# Substitutions in a nanobody against a Flavobacteriales GOLD domain-containing protein

A loop tyrosine, contacted by a run of serines from the starting nanobody (VHH), was the most distinctive residue of the site on this target, a GOLD domain-containing protein from Flavobacteriales. The structures were predictions, and all effects on binding were computed from them rather than measured.

Target sequence: MTTLLSCSLDEPDRYNFYVLPVESYTMPSTFKVGASHKIELKYQRPTVCYNYGGVYYVYGTGADSFTRTIGINANTKVGEVCTEELPPLSDASFNFVPQETGNYKFKFYKGKGPDPDDATKEIDIFEEVAVVVTQ

Starting nanobody: EVQLQESGGGLVQAGGSLRLSCAASGSISSSNPMGWYRQAPGKQREVVAVIFGDGSTFYVDSVKGRFTISRDNAKNTVYLQMNSLKPEDTAVYYCNVRLGFSPTDTEWGKGTLVTVSS

The predicted pose of the binder on its target:
Amino acid sequence: MTTLLSCSLDEPDRYNFYVLPVESYTMPSTFKVGASHKIELKYQRPTVCYNYGGVYYVYGTGADSFTRTIGINANTKVGEVCTEELPPLSDASFNFVPQETGNYKFKFYKGKGPDPDDATKEIDIFEEVAVVVTQ
Amino acid sequence: EVQLQESGGGLVQAGGSLRLSCAASGSISSSNPMGWYRQAPGKQREVVAVIFGDGSTFYVDSVKGRFTISRDNAKNTVYLQMNSLKPEDTAVYYCNVRLGFSPTDTEWGKGTLVTVSS
């Protein structure tokens, strides 16, 4: 009977993963094909126990190949005791290196909100920003 | 429709190494986050490692320094190099890919068994 309780304590290796909204962004005024462009982000961690996991940066396929969806990956450790104190806004950034000229669309994740077509549902809300890439 | 196929599992002695592969097919890009999870008998499924579209990684503390996640973007294939294996690493290893923001926007492979003998 001496070892069964220690097996249940292995749960500290479990994590919950989240995509946090982008509070604000800063980007350059011009975009050139082949060049690296730094996009700076601010985001709000709900508590100090939210660990930054990189920028969620996903591009589509086909008709959506010029669309970039942006959010903040984060995780919390299951079972960690954490205060509810709201930390200051945090910084993140990513680099945008377009390989083609054209009209790109950045979709910055803004959190959940009501579905305009069905008020009983929540959907993911995005701020869409046009990005024109030239030679 | 996205499908995931793991390979590379098997029996290995403690201290040994294995390399797992997970090939993704269907409508995904190299920017979709992909990860490895494992489930040992009698335990809940746990994260092992995640690789994000920008190449950044996450590792659970118990595997840091021993396991390495990597991705071949041309093949939409993610790898888990497992070194210095221990009997407690024995589990079914699952690959996944995140396709969106809801928990249900995750596709999972069927898993590959890794057994580490003492």

Residues were numbered sequentially along each chain, not by an antibody scheme. The loop tyrosine, target Tyr59, met Ser29, Ser30 and Ser31 of the binder's first complementarity-determining region (CDR1), while binder Pro33 lay against target Tyr56. Val50 and Phe58 of CDR2, with framework Val47 and Val60, covered an aromatic patch formed by target Tyr15 and Phe17. Phe101 of CDR3 rested on a largely nonpolar surface made up of target Val19, Tyr56, Thr69, Tyr109, Asp124 and Phe126.

Each variant was compared with the parent sequence, meaning the best design up to that point. All substitutions were in the binder.

1. S30T, in CDR1, was expected to leave affinity essentially unchanged. Ser30 formed a hydrogen bond with target Tyr59, and threonine, which also carries a hydroxyl group, made the same bond. The added methyl group appeared to be tolerated without contributing anything, so the starting design remained the parent sequence.

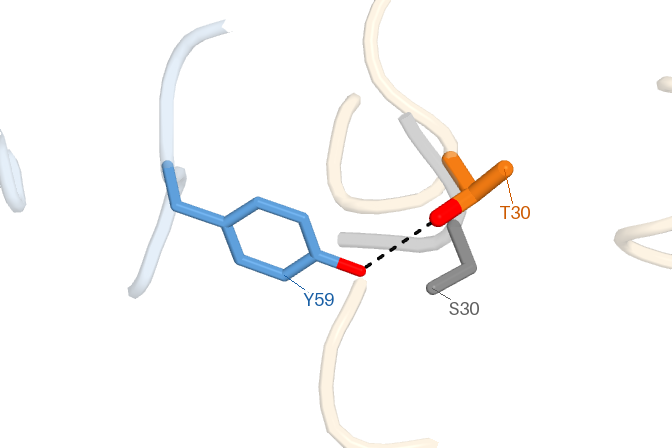
S30T beside target Tyr59, with the old side chain in gray, the new one in orange and target residues in blue. These views use one predicted model apiece and draw its polar contacts as dashes; the description keeps to bonds found in a majority of the models.

2. N32F, also in CDR1, was expected to enhance affinity. Asn32 had only grazed target Val58, whereas phenylalanine packed against it, and binder Ser29 gained a contact with target Gly60. An aromatic ring can cover a valine better than a polar amide can, which may have helped in this background, as may the adjustment around Ser29. The substitution was carried forward.

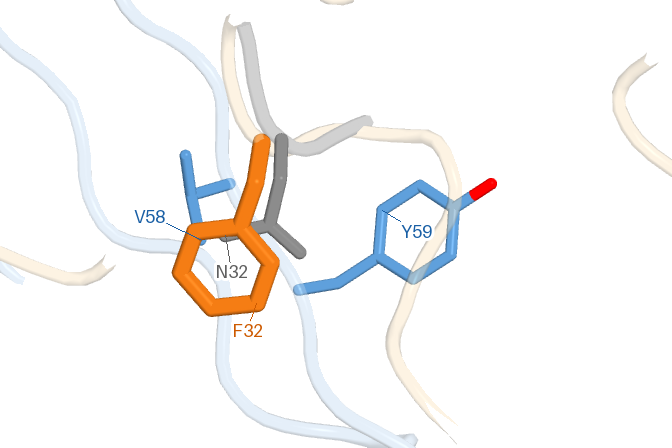
N32F with target Val58 and Tyr59.

3. For the CDR2 pair F52I+S56N, the prediction was enhanced affinity. Phe52 had lain against target Phe17 and Asn73, while the smaller isoleucine packed on target Gly54 instead. Position 56 stayed peripheral: serine had brushed target Gly53 and Gly54, and asparagine brushed only Gly54. The contact between binder Ser29 and target Gly60 disappeared.

Glycine leaves the face of a strand open, and a branched aliphatic side chain may have fitted that surface well. Neither substitution was tested alone, however, so the gain belonged to the pair. Both joined N32F in the parent sequence.

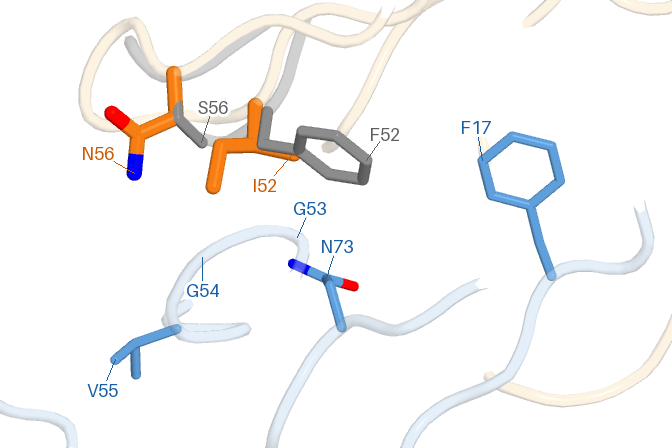
F52I+S56N with target Phe17, Gly53, Gly54, Val55 and Asn73.

4. G100Y, in CDR3, was expected to reduce affinity sharply. Gly100 had made only marginal contact with target Tyr56, and with tyrosine in its place the complex could not be modelled reliably. Glycine needs little room and permits backbone angles that other residues disfavor, so a large ring may have crowded the interface or distorted the loop. Gly100 was retained.

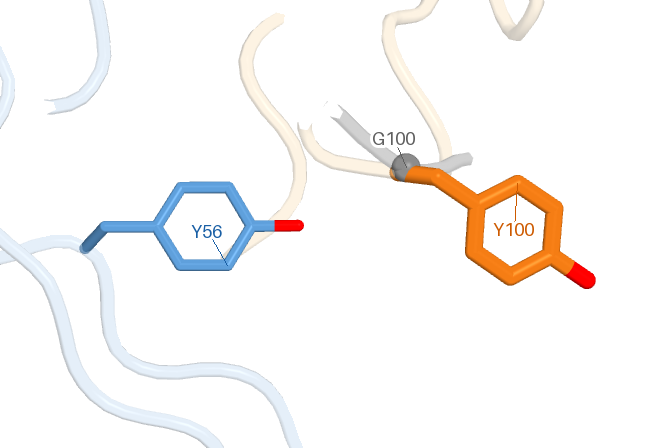
G100Y next to target Tyr56.

5. A large drop in affinity was predicted for S31A in CDR1. Ser31 had packed against target Val58 and Tyr59 and formed a hydrogen bond to the Tyr59 backbone, whereas the alanine variant had no dependable binding orientation. Alanine differs from serine only in lacking the hydroxyl, which suggested that this group helped anchor CDR1 to the target loop. The parent sequence was kept.

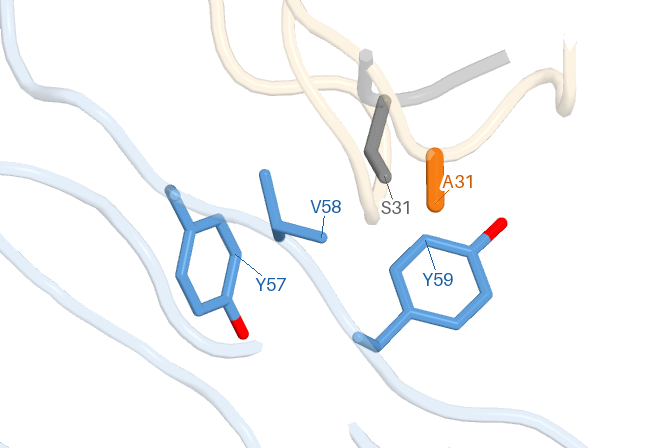
S31A with target Tyr57, Val58 and Tyr59.

6. Combining F32I+R98T, in CDR1 and CDR3, was expected to reduce affinity substantially. Isoleucine still packed on target Val58, as Phe32 had. Arg98, however, had formed a hydrogen bond with target Asn73, and the much shorter threonine made no consistent contact with the target. The bond from binder Ser27 to target Thr61 was also lost, along with the packing of binder Ile52 on target Gly54.

Losing the long reach of arginine was a plausible cause, but an effect of Ile32 could not be separated from it. Neither substitution was adopted.

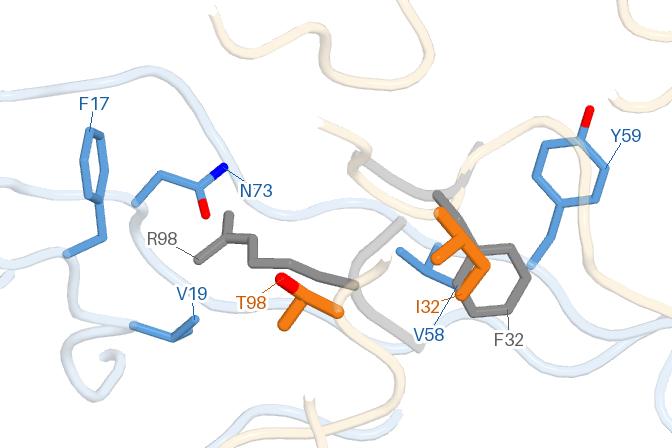
F32I+R98T with target Phe17, Val19, Val58, Tyr59 and Asn73.

7. With I28F+G100E, again in CDR1 and CDR3, expected affinity fell steeply. Ile28 had lightly touched target Thr61, and phenylalanine found no stable partner there. Glutamate at position 100 packed on target Val19, replacing the glancing contact of glycine with target Tyr56.

A carboxylate is poorly suited to a nonpolar neighbor such as valine. Together with G100Y, the result was also consistent with a need for glycine's small size or flexibility, although I28F may have contributed. The pair was discarded.

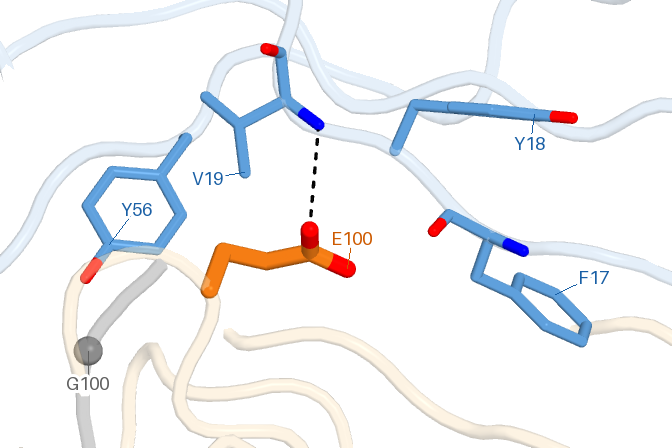
G100E with target Phe17, Tyr18, Val19 and Tyr56.

8. P33S+N56A, spanning CDR1 and CDR2, was expected to reduce affinity greatly. In the parent sequence, Pro33 packed on target Tyr56 and Asn56 only skimmed target Gly54. The variant could not be placed on the target with confidence.

Proline restrains the backbone and offers a nonpolar ring to an aromatic partner, and serine does neither. This made P33S the likelier cause, though the two substitutions were not tested separately. Both parent residues were kept.

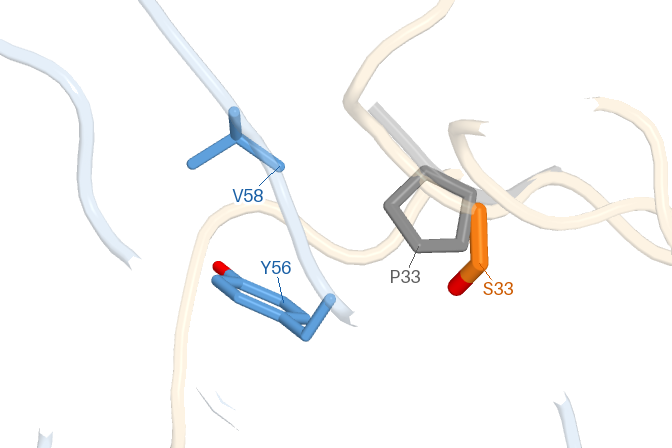
P33S with target Tyr56 and Val58, shown with the variant superimposed on the parent's pose.

9. The CDR3 substitution L99M was predicted to cause a severe loss of affinity. Leu99 had only a slight contact with target Tyr56, yet the methionine variant gave no reliable complex. The contacts did not explain so large an effect from a conservative change. Branched leucine may have supported the shape of the loop, and it stayed in the parent sequence.

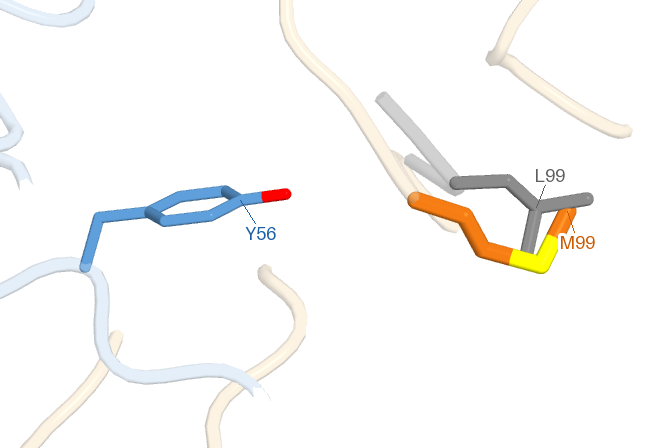
L99M near target Tyr56.

10. R98Y, in CDR3, was likewise expected to reduce affinity by a wide margin. Arginine had supplied the hydrogen bond to target Asn73, and with tyrosine the binding orientation became uncertain. Tyrosine can also form hydrogen bonds, but it is rigid and uncharged. This single substitution suggested that the flexible reach or charge of arginine mattered, in agreement with F32I+R98T. Arg98 was retained.

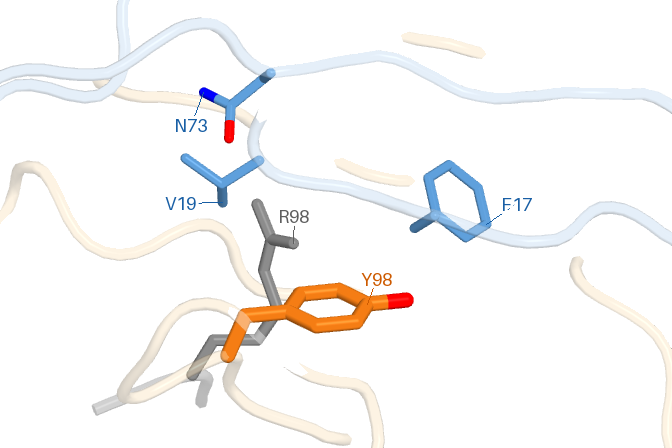
R98Y with target Phe17, Val19 and Asn73.

11. Much weaker binding was predicted for I52A+F58Y in CDR2. Ile52 had packed on target Gly54, and Phe58 on target Tyr15 and Phe17, but no trustworthy arrangement emerged for the variant. Alanine may have left a gap over the glycine, or the tyrosine hydroxyl may have fitted poorly against the aromatic patch. The two effects could not be distinguished, and the parent sequence was unchanged.

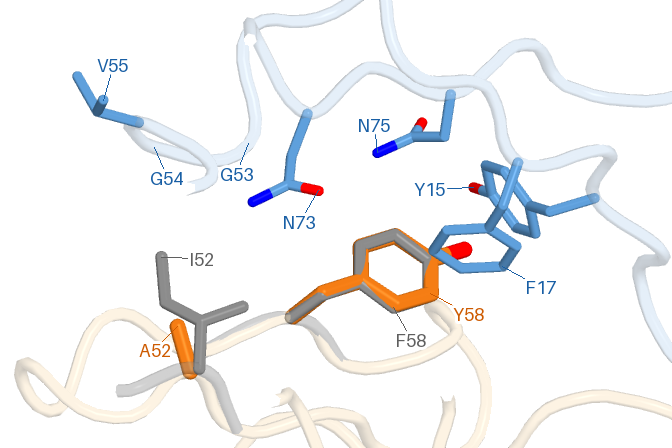
I52A+F58Y with target Tyr15, Phe17, Gly53, Gly54, Val55, Asn73 and Asn75, shown with the variant superimposed on the parent's pose.

12. On its own, F58P was expected to reduce affinity drastically. The phenylalanine ring had covered target Tyr15 and Phe17, and the proline variant lacked a well-defined position on the target. Proline removes both the aromatic surface and a backbone hydrogen-bond donor, so lost packing and a disturbed binder backbone were both possible causes. Phe58 was kept.

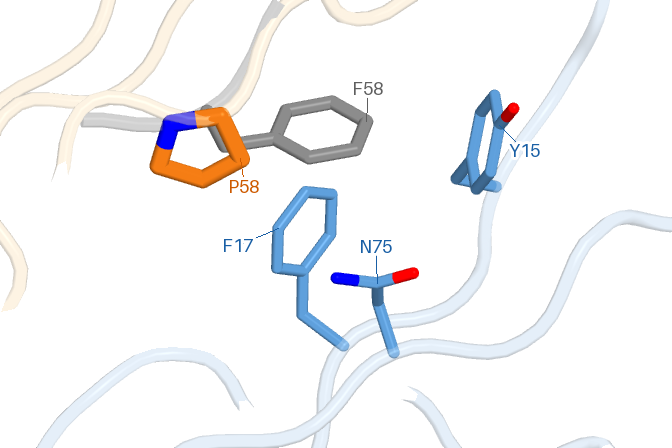
F58P with target Tyr15, Phe17 and Asn75, shown with the variant superimposed on the parent's pose.

13. F101P, in CDR3, was expected to enhance affinity. Proline preserved the packing of phenylalanine on target Val19, Tyr109, Asp124 and Phe126, but gave up target Tyr56 and Thr69. Nearby, the backbone of binder Gly100 gained a hydrogen bond to target Tyr56, and binder Ser102 gained one to target Lys112. Binder Phe32 now also reached target Tyr59, while framework Glu46 lost its contact with target Pro12.

A more compact nonpolar side chain may have allowed CDR3 to settle more closely onto this surface. The substitution entered the parent sequence.

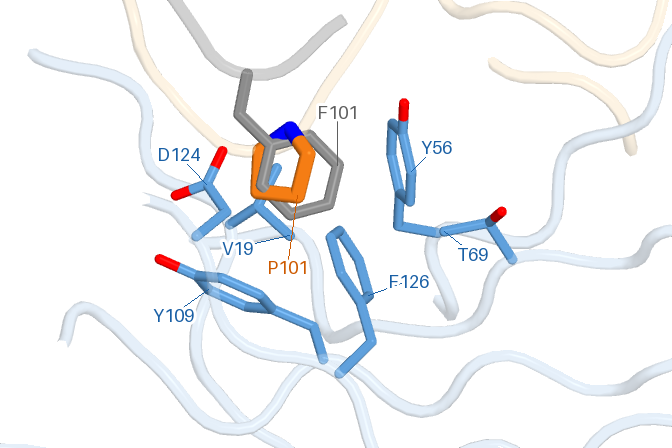
F101P with target Val19, Tyr56, Thr69, Tyr109, Asp124 and Phe126.

14. F32N, which restored the starting residue in CDR1, was expected to have little effect on affinity. Phe32 had packed on target Val58 and Tyr59, and asparagine only brushed them. The earlier benefit of phenylalanine therefore seemed to depend on the background, perhaps mattering less once CDR2 and CDR3 had changed. With no gain from reverting, Phe32 remained.

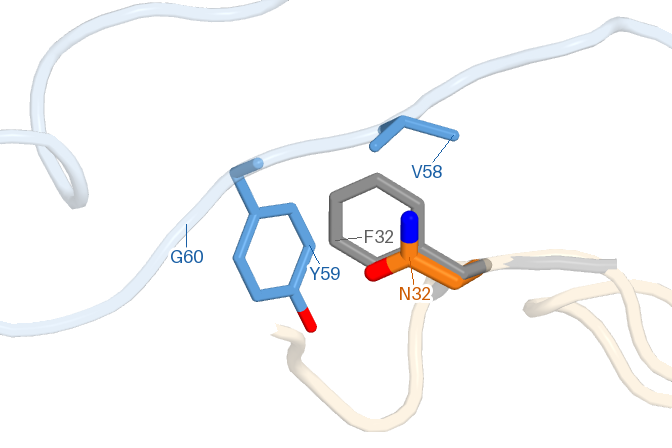
F32N with target Val58, Tyr59 and Gly60.

15. Predicted affinity was about the same after P101V in CDR3. Valine kept the contacts of proline with target Val19, Tyr109, Asp124 and Phe126 and added target Tyr56, but binder Ser102 lost its hydrogen bonds to target Lys112 and Asp124. The extra packing may have offset those bonds. The result suggested that compact nonpolar shape mattered more here than the backbone restraint of proline. Pro101 was retained.

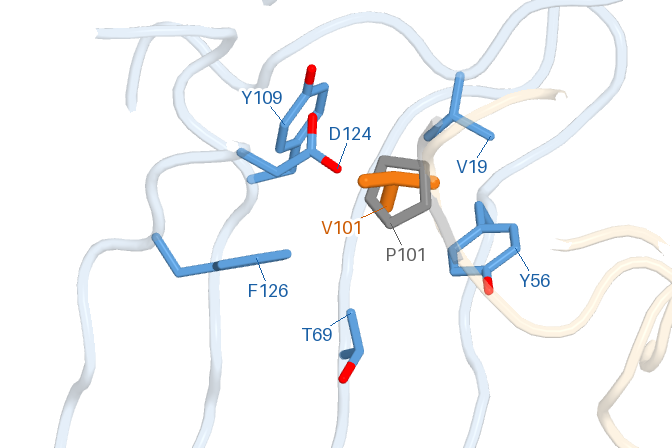
P101V with target Val19, Tyr56, Thr69, Tyr109, Asp124 and Phe126.

The best design overall carried N32F+F52I+S56N+F101P. It was expected to bind far more strongly than the starting nanobody, and its interface was modelled with confidence.

Final sequence: EVQLQESGGGLVQAGGSLRLSCAASGSISSSFPMGWYRQAPGKQREVVAVIIGDGNTFYVDSVKGRFTISRDNAKNTVYLQMNSLKPEDTAVYYCNVRLGPSPTDTEWGKGTLVTVSS

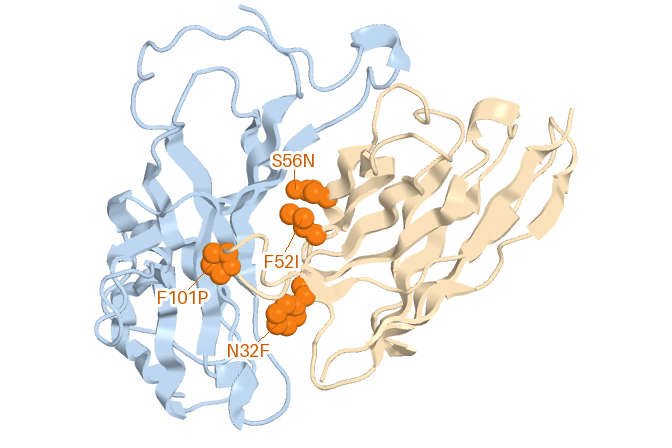
The whole final complex, with the target in pale blue, the binder in pale orange and the side chains that differ from the start as orange spheres.

Around target Val58 and Tyr59, the predictions favored serine at binder position 31, with its bond to the target backbone. Position 30 accepted serine or threonine, and the advantage of phenylalanine at position 32 depended on context. On the neighboring strands, they favored Pro33 against target Tyr56, Ile52 over target Gly54 (paired with Asn56), and Phe58 on target Tyr15 and Phe17, although this evidence came largely from paired substitutions. In CDR3, they favored Arg98, Leu99 and Gly100, followed by a compact nonpolar residue, proline or valine, facing target Val19, Tyr109 and Phe126.

The modelled changes to avoid were removing the hydroxyl at position 31, placing proline at 58, replacing Arg98 or Leu99, and adding bulk or possibly charge at 100. Like charges remained close together between binder Asp61 and target Asp13, and between binder Asp105 and target Asp124, but no variant tested whether relieving them would help.